Sequence variants of a minibinder against a blue copper domain protein

The target is a blue (type 1) copper domain-containing protein from Pseudomonadota.

Target sequence: MSTLPNANRRRILQASGSLLLVAMAYSRHARAGETIDIELMGAGNGAHVWFNPRGLIIKRGQTIRWINREEGNVHTTTAYHPDYHGKPLRIPHGAQPWDSGYLMPGESFSVTFDTPGVYDYYCVPHEHAGMVGRIIVDTPDADAQALRQASDALLPAAARDGFVAIELIMAKRVVE

Starting binder: MTKAELARKIFFEFVLQVFIGKNFEISEEAIKALFKVLGELSGNPELFEKLKENFLTAYREWKAVYDAEKAQ

The predicted pose of the binder on its target:
């Protein structure tokens, strides 16, 4: 897609911008022990709400920080686990669940992940809007796939259908 | 507990009552009145007007799904 090259400004911006974007993307795929941000987002007066990225693979020992970037809304990051709001178990067996409570605009919440596997999570008030996320730590936990699939019937359709496929996350590492 | 902390606590409990407790029979007029009170209690009425609009969007969407499921 370069049928209309903007040689002066586009070449300079593309070269500089590409290096910055690669560096920023590399930082977002941070190594073990680094913190990776997931943004809680919204648009259209709450008509569109989402986590960014929606799917992500990380290494054990890495920390995820969720930060609410939406100025007029509140969000949570809440693991699918029976200990929080009676939800089905959709994190690795033995892993620690989490519930941030409400994150007002600009507030954040962090979790450090030590147990390999797939972690499904959601925003409490926006589960029916499909505001869900998926983090894979190291590798998917093959033994948990049947349990996640069996629990799909207990979720709202928008949430069930909103998870990024495990195979896509493994292929792309970050799915926005 | 400060007034702002109390407003935040009441707001959080209300959201849980609606979306986890599935209480979708609260009138929108009552919801608007509650958010007005929370805005004054918090000292941030502008924030709570925005929170109200976003809450009502989620409420209407989830109530529609809830009502459809009850009709089945």
């Amino acid at each position: 897609m370069s049928t209309l090259p903007n040689a002066n400004r586009r070449r300079i911006l593309q070269a500089s911008g590409s290096l910055l974007l690669v560096a920023m993307a590399y930082s977002r795929h941070a190594r073990a022990g680094e913190t990776i941000d997931i943004e809680l987002m919204g648009a259209g007066n709450g008509a569109h709400v989402w986590f960014n990225p929606r799917g992500l693979i990380i290494k054990r020992g890495q920390t995820i920080r969720w930060i609410n970037r939406e100025e007029g809304n509140v969000h949570t990051t809440t693991a699918y686990h029976p200990d929080y709001h009676g939800k089905p178990l959709r994190i690795p067996h033995g892993a620690q669940p989490w519930d941030s409570g409400y994150l007002m605009p600009g507030e954040s919440f962090s979790v450090t992940f030590d147990t390999p596997g797939v972690y499904d999570y959601y925003c409490v008030p926006h589960e029916h809007a499909g505001m869900v996320g998926r983090i894979i730590v190291d590798t998917p936990d093959a033994d948990a796939q049947a349990l996640r699939q069996a629990s799909d019937a207990l979720l709202p359709a928008a949430a069930r259908d909103g998870f990024v496929a495990i195979e896509l996350i493994m292929a792309k590492r970050v799915v926005e | 507990m400060t007034k702002a902390e109390l407003a935040r606590k009441i707001f959080f409990e209300f959201v849980l009552q609606v979306f986890i407790g599935k209480n979708f029979e609260i009138s929108e007029e009552a919801i608007k009145a509650l958010f007005k009170v929370l805005g004054e209690l918090s000292g941030n009425p502008e924030l709570f007007e925005k929170l109200k609009e976003n809450f009502l969007t989620a409420y209407r969407e989830w109530k529609a799904v809830y009502d459809a499921e009850k009709a089945q």

Every structure here is modeled, so read each effect on binding as a prediction, not a measurement.

Trial 1. The starting binder, our first reference, receives R8N, F12L and I20K. Its R8 hydrogen-bonds to the backbone of target Y102 and forms a salt bridge with E107. Binder F12 rests on target Y102, and I20 on target H85 and V124. Predicted engagement falls sharply. No reliable pose emerges, possibly because charge pairing and nonpolar packing are disturbed together.

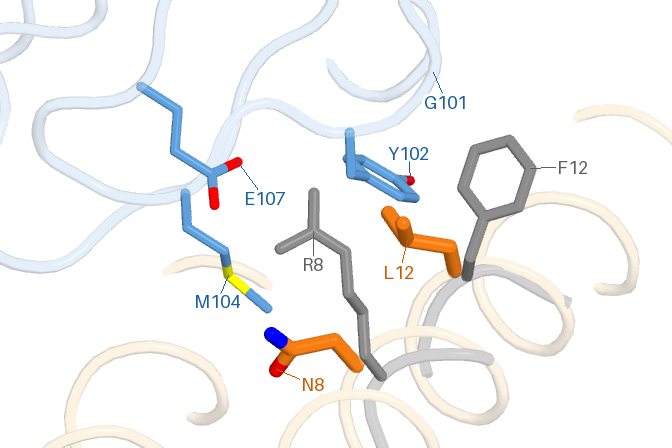
Binder mutations F12L and R8N, with old side chains in gray, new ones in orange, and target Y102, M104 and E107 in blue. Here and below, any dashes link polar atoms that lie close in one sampled model; the text goes by what most predictions agree on, which may be fewer bonds.

Trial 2. I20T, L51M and E53Q alter residues that touch target H85 and V124, lie against target N73, and graze target N45, respectively. For this binder, predicted association is strongly disfavored. The model cannot place it with confidence; the smaller, polar threonine may cover isoleucine's patch poorly.

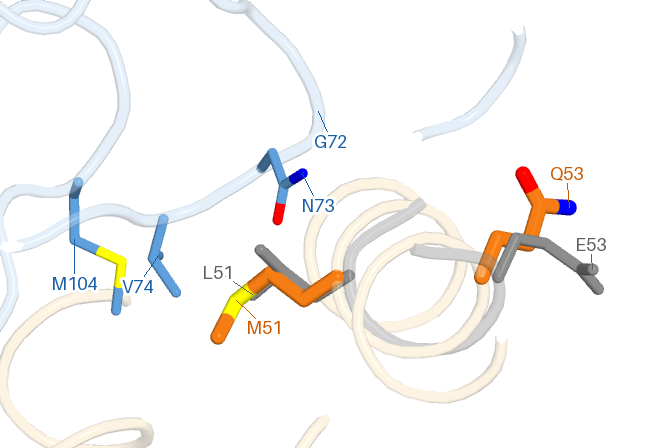
L51M and E53Q beside target G72, N73, V74 and M104.

Trial 3. R8F replaces the arginine paired with target E107, W62L the ring on target P125, E127 and H128, and V65E the valine on target H128. In this variant, modeled recognition is far poorer. With no dependable pose, the cause stays open.

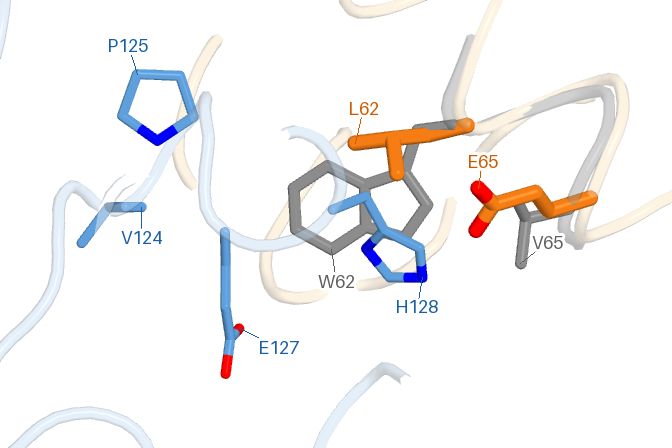
W62L and V65E near target P125, E127 and H128.

Trial 4. F19M and W62S replace rings that meet target P125, while N54T replaces an amide hydrogen-bonded to target N73 and the G46 and G72 backbones. The computed effect on engagement is a large reduction. The pose is uncertain, but losing both rings may leave the proline poorly covered.

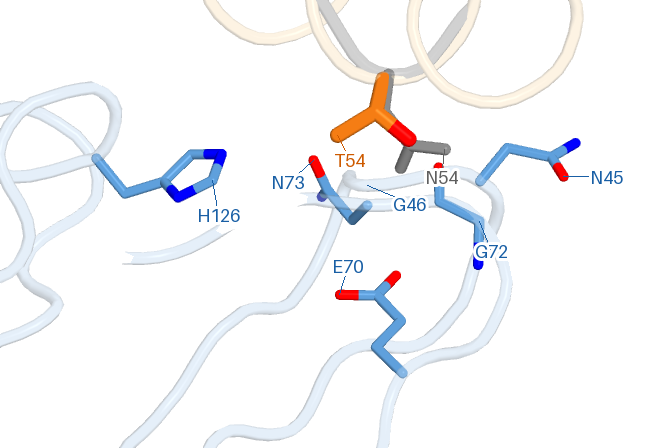
N54T among target G46, G72 and N73.

Trial 5. R8Q, F11I and N54I change the partner of target E107, the ring on target V74, and the amide bonded to target G46, G72 and N73. Association is predicted to be much weaker than for the reference. No convincing complex forms, perhaps because polar contacts on separate helices suffer at once.

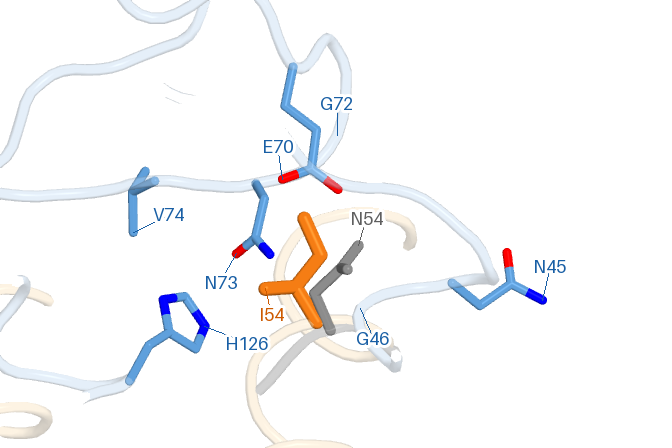
N54I with target G46, G72, N73 and V74.

Trial 6. F19W enlarges the ring on target P125, and N54T shortens the side chain bonded to target G46, G72 and N73. Predicted recognition is far poorer, and the binder has no settled position. Crowding at the proline or lost hydrogen bonds could be responsible.

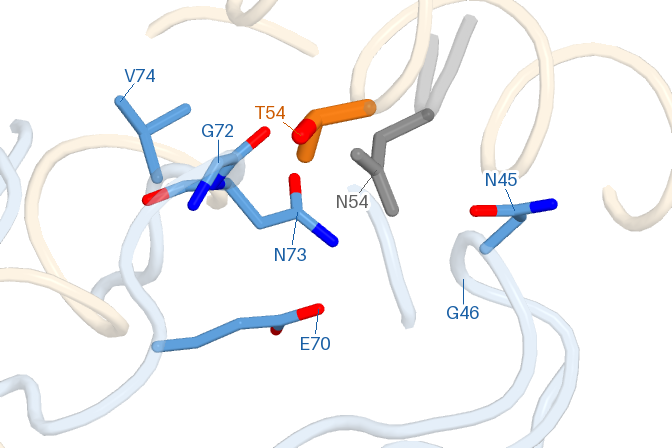
N54T beside target N45, G46, G72 and N73.

Trial 7. R8F and I20Y put rings in place of the residues facing target E107 and H85, while E53K reverses a charge near target N45. Modeled engagement drops steeply, leaving no trustworthy pose. Phenylalanine cannot form a salt bridge, and tyrosine may fit isoleucine's site badly.

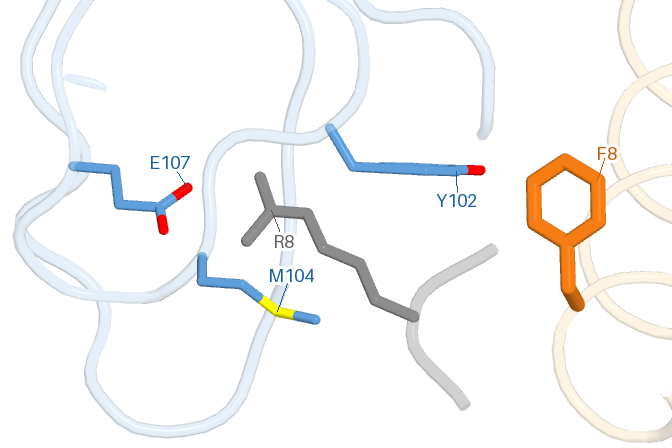
R8F with target Y102, M104 and E107.

Trial 8. L47V, L51D and V65M change residues resting on target P105, N73 and H128, respectively. For this binder, predicted association is disfavored. It adopts a different pose in which none of the new side chains keeps a steady contact. The cost of burying aspartate's charge may contribute.

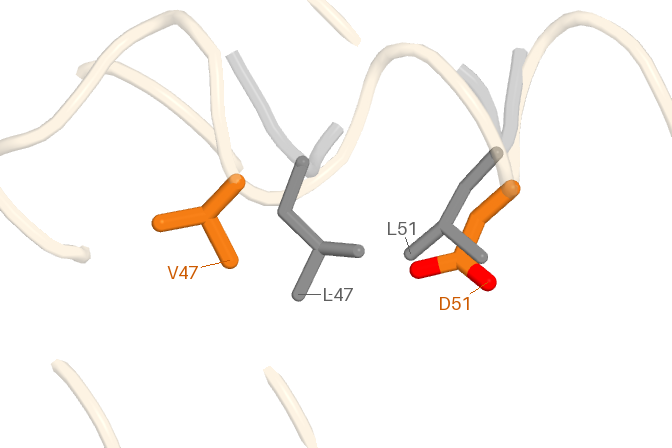
Close-up of binder mutations L51D and L47V.

Trial 9. L16Q and L47I replace leucines lying against target H85 and P105, respectively. Predicted recognition is far better, and this variant becomes the reference. Q16 hydrogen-bonds to and leans on target Y102, while I47 only brushes target G72 and P105. Binder K50 gains a salt bridge to target E71, and L51 gains packing and a backbone hydrogen bond with target G72. Binder R8 loses its bond to target Y102, and V15 leaves target P125. The new polar contacts plausibly outweigh these losses, though neither mutation is tested alone.

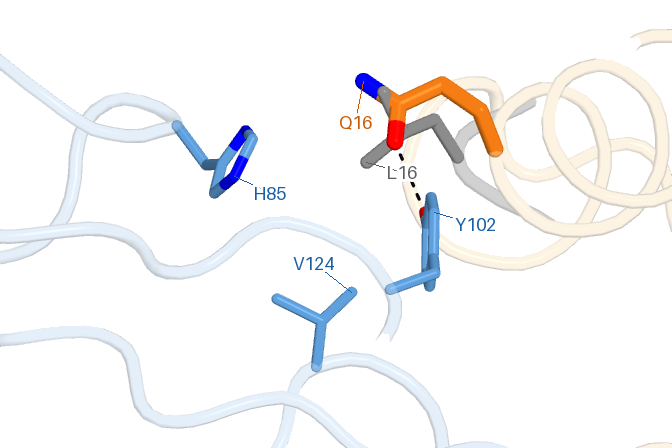
L16Q with target H85, Y102 and V124.

Trial 10. Q16W, N54Y and W62L replace residues hydrogen-bonded, respectively, to target Y102, to target G46, G72 and N73, and to the target P125 backbone. Computed engagement is greatly reduced, with no clear pose. Large rings may not fit where the amides sit, and leucine's side chain cannot hydrogen-bond.

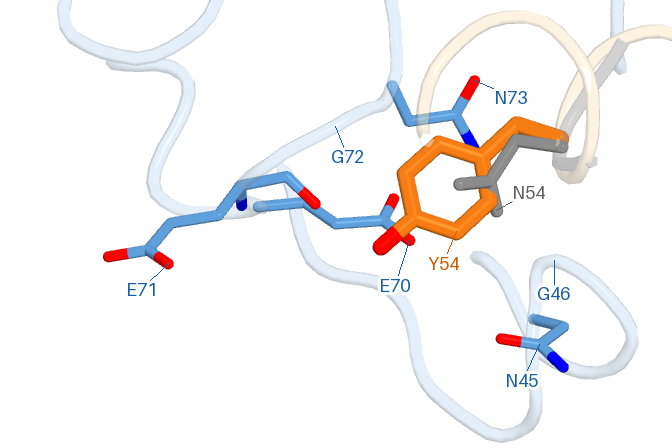
N54Y near target G46, E71, G72 and N73.

Trial 11. Q16F removes the amide bonded to target Y102, and T57N changes the residue bonded to the target N45 backbone and resting on G46. Association is predicted to be strongly disfavored. No firm pose is found, though lost polarity at binder position 16 is a candidate cause.

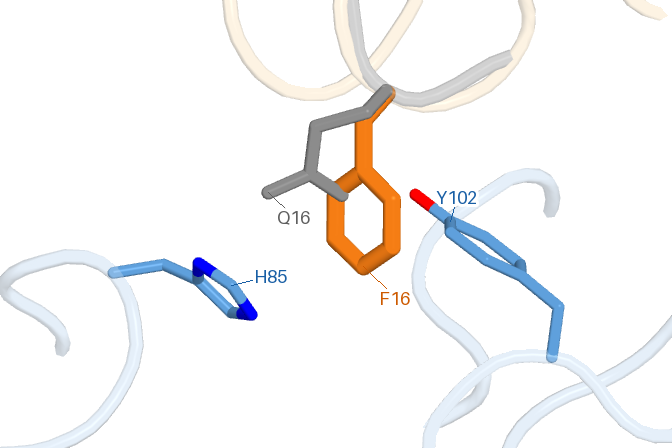
Q16F beside target H85 and Y102.

Trial 12. Q16D, E53N and W62N alter the partner of target Y102, a residue grazing target N45, and the ring on target P125 and H128. Modeled recognition is better, so all three mutations enter the reference. D16 keeps the hydrogen bond and packing with target Y102, and N53 remains peripheral. N62 no longer packs against target P125 but still bonds to its backbone and touches H128. Smaller polar residues seem sufficient, although these contacts do not explain the gain.

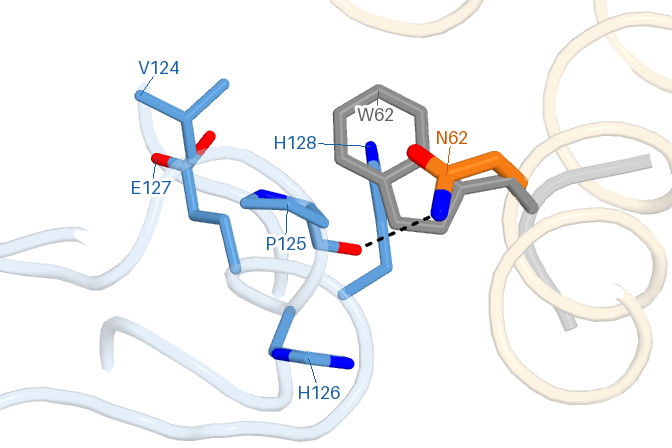
W62N with target P125, E127 and H128.

Trial 13. D16V removes the carboxylate facing target Y102, I20H changes the residue on target H85 and V124, and A58N enlarges one that skims target P125 and H126. Predicted engagement is much reduced, and the placement is unreliable. This would fit a preference for a polar residue at binder position 16 and an aliphatic one at 20.

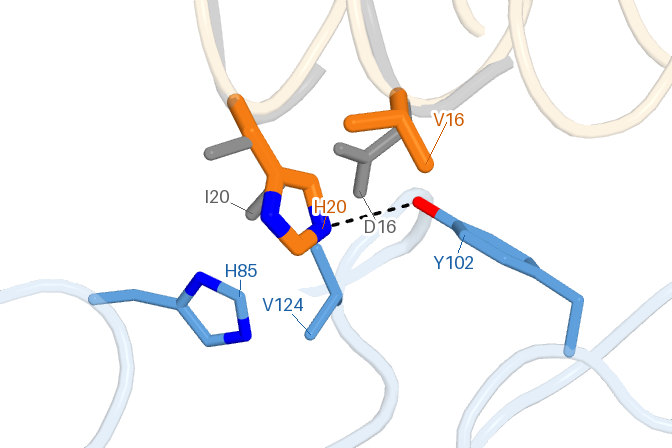
I20H and D16V near target H85, Y102 and V124.

Trial 14. F11L shrinks the residue on target V74 and M104, V15Y enlarges one on target Y102, and I47L restores leucine at a loose contact with target E71 and P105. Predicted association is favored, making this binder the reference. L11 retains target M104, while Y15 spans target V74, Y102 and P125. Binder L47 stays marginal, and N62 loses its packing against target H128. The tyrosine probably helps by covering surface that valine cannot span, but its contribution is not isolated.

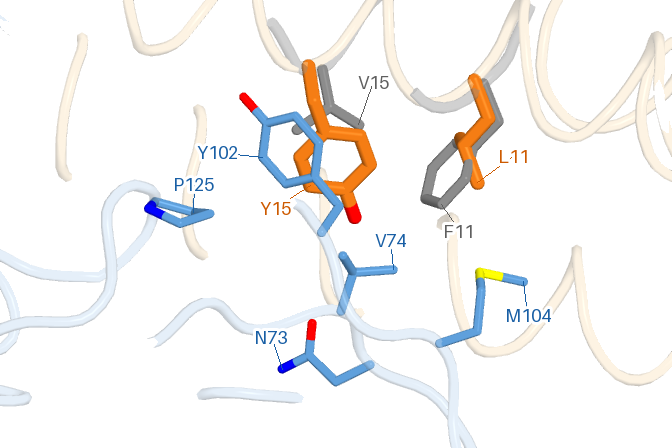
V15Y and F11L with target V74, Y102, M104 and P125.

Trial 15. L47F and E61I change residues that skim the target near P105 and A129, respectively, while N54L removes the amide bonded to target G46, G72 and N73. Predicted recognition is about the same, and the reference stays. F47 lies against target G72, M104 and P105, L54 against target N45, G72 and N73, and I61 against target H128. Binder L51 trades its target G72 contacts for V74. Added nonpolar packing may offset the lost hydrogen bonds.

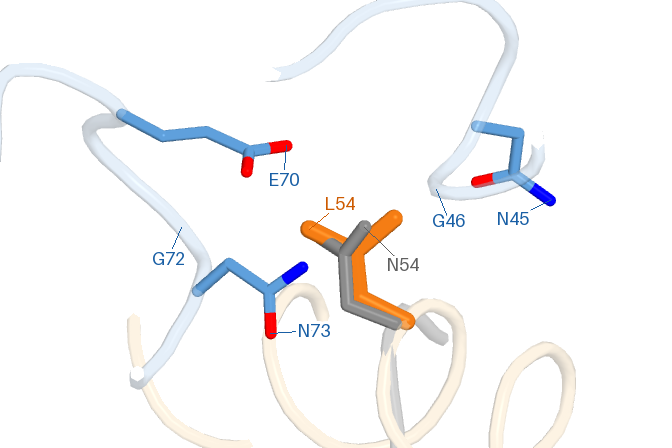
N54L among target N45, G72 and N73.

Trial 16. R8Y, F12K and F19M replace the partner of target E107, the ring on target Y102 and M104, and the ring on target P125. Computed engagement is comparable to that of the reference, which is kept. Y8 meets target M104, and M19 still covers target P125. K12 preserves the old packing, bonds to the target Y102 backbone and takes over the E107 salt bridge, suggesting that the positive charge can move by a helical turn.

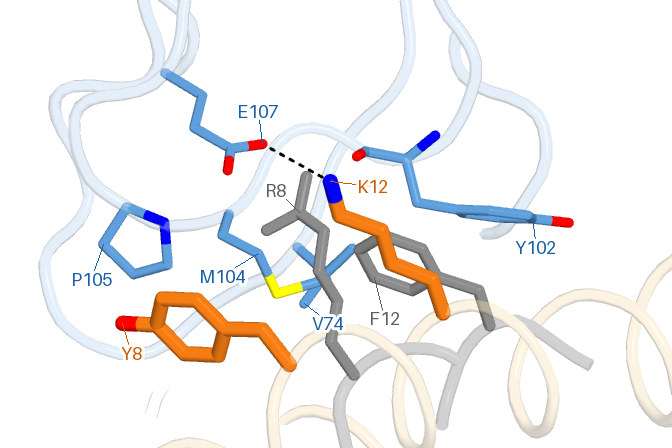
F12K and R8Y with target Y102, M104 and E107.

Trial 17. R8M removes the charge facing target E107, F12I the ring on target Y102 and M104, and L47A most of a side chain near target P105. For this binder, predicted association is disfavored. M8 touches target M104, I12 keeps the old packing partners, and A47 makes no lasting contact. Binder D16 loses a hydrogen bond to target Y102, while K50 loses packing and L51 a backbone bond with target G72. These losses and the missing salt bridge probably add up.

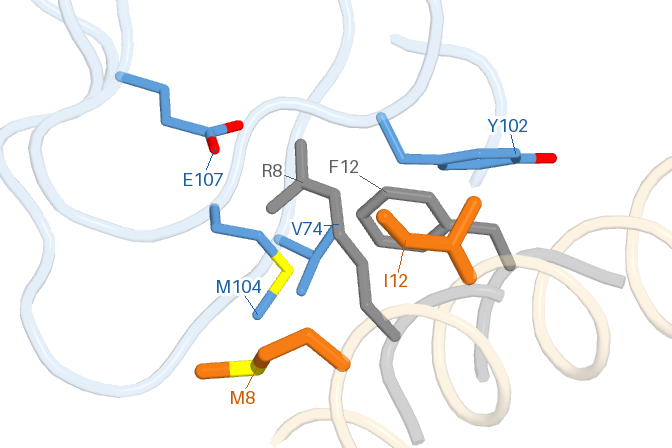
F12I and R8M beside target Y102, M104 and E107.

Trial 18. F12D replaces the ring on target Y102 and M104, V37I a residue without steady target contact, and E61I one that brushes target G46 and A129. Modeled recognition is essentially unchanged, and the mutations are not carried forward. D12 retains target Y102 and I61 reaches target H128. Binder R8 and L51 now meet target M104, perhaps compensating for the missing ring.

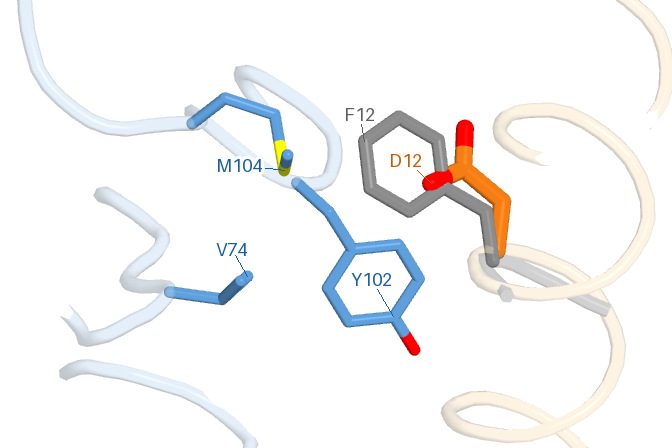
F12D near target V74, Y102 and M104.

The best design overall comes from trial 14 and is predicted to bind far better than the start. It carries F11L, V15Y, L16D, E53N and W62N.

Final binder: MTKAELARKILFEFYDQVFIGKNFEISEEAIKALFKVLGELSGNPELFEKLKNNFLTAYRENKAVYDAEKAQ

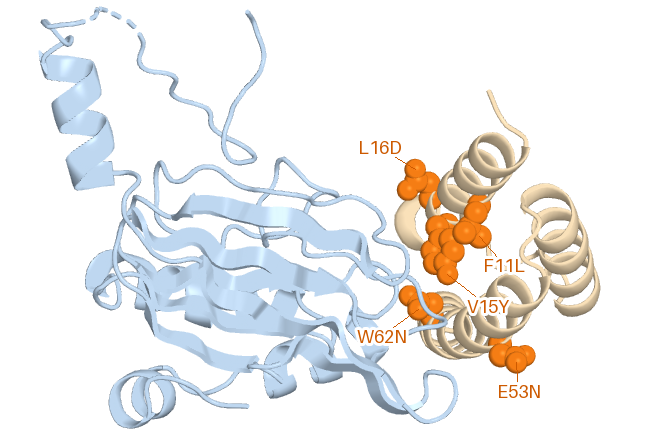
The final complex, with the target in pale blue, the binder in pale orange, and side chains that differ from the start as orange spheres.

On the binder's first helix, the predictions favor broad packing over target V74, Y102, M104 and P125, supplied by binder L11, F12, Y15 and F19. They also favor aspartate or glutamine at 16 to hydrogen-bond with target Y102, isoleucine at 20 against target H85 and V124, and a positive charge at 8 or 12 for target E107.

On the third helix, they favor K50 paired with target E71, L51 against target G72 and N73, and V65 on target H128. Binder N54, T57 and N62 supply compact polar side chains for the target's loop backbones, although leucine at 54 is tolerated alongside extra packing.

The predictions argue against tryptophan, phenylalanine or valine at binder position 16, replacing I20, placing aspartate at 51, and leaving target E107 unpaired. Because every trial combines mutations, these single-position preferences remain inferences.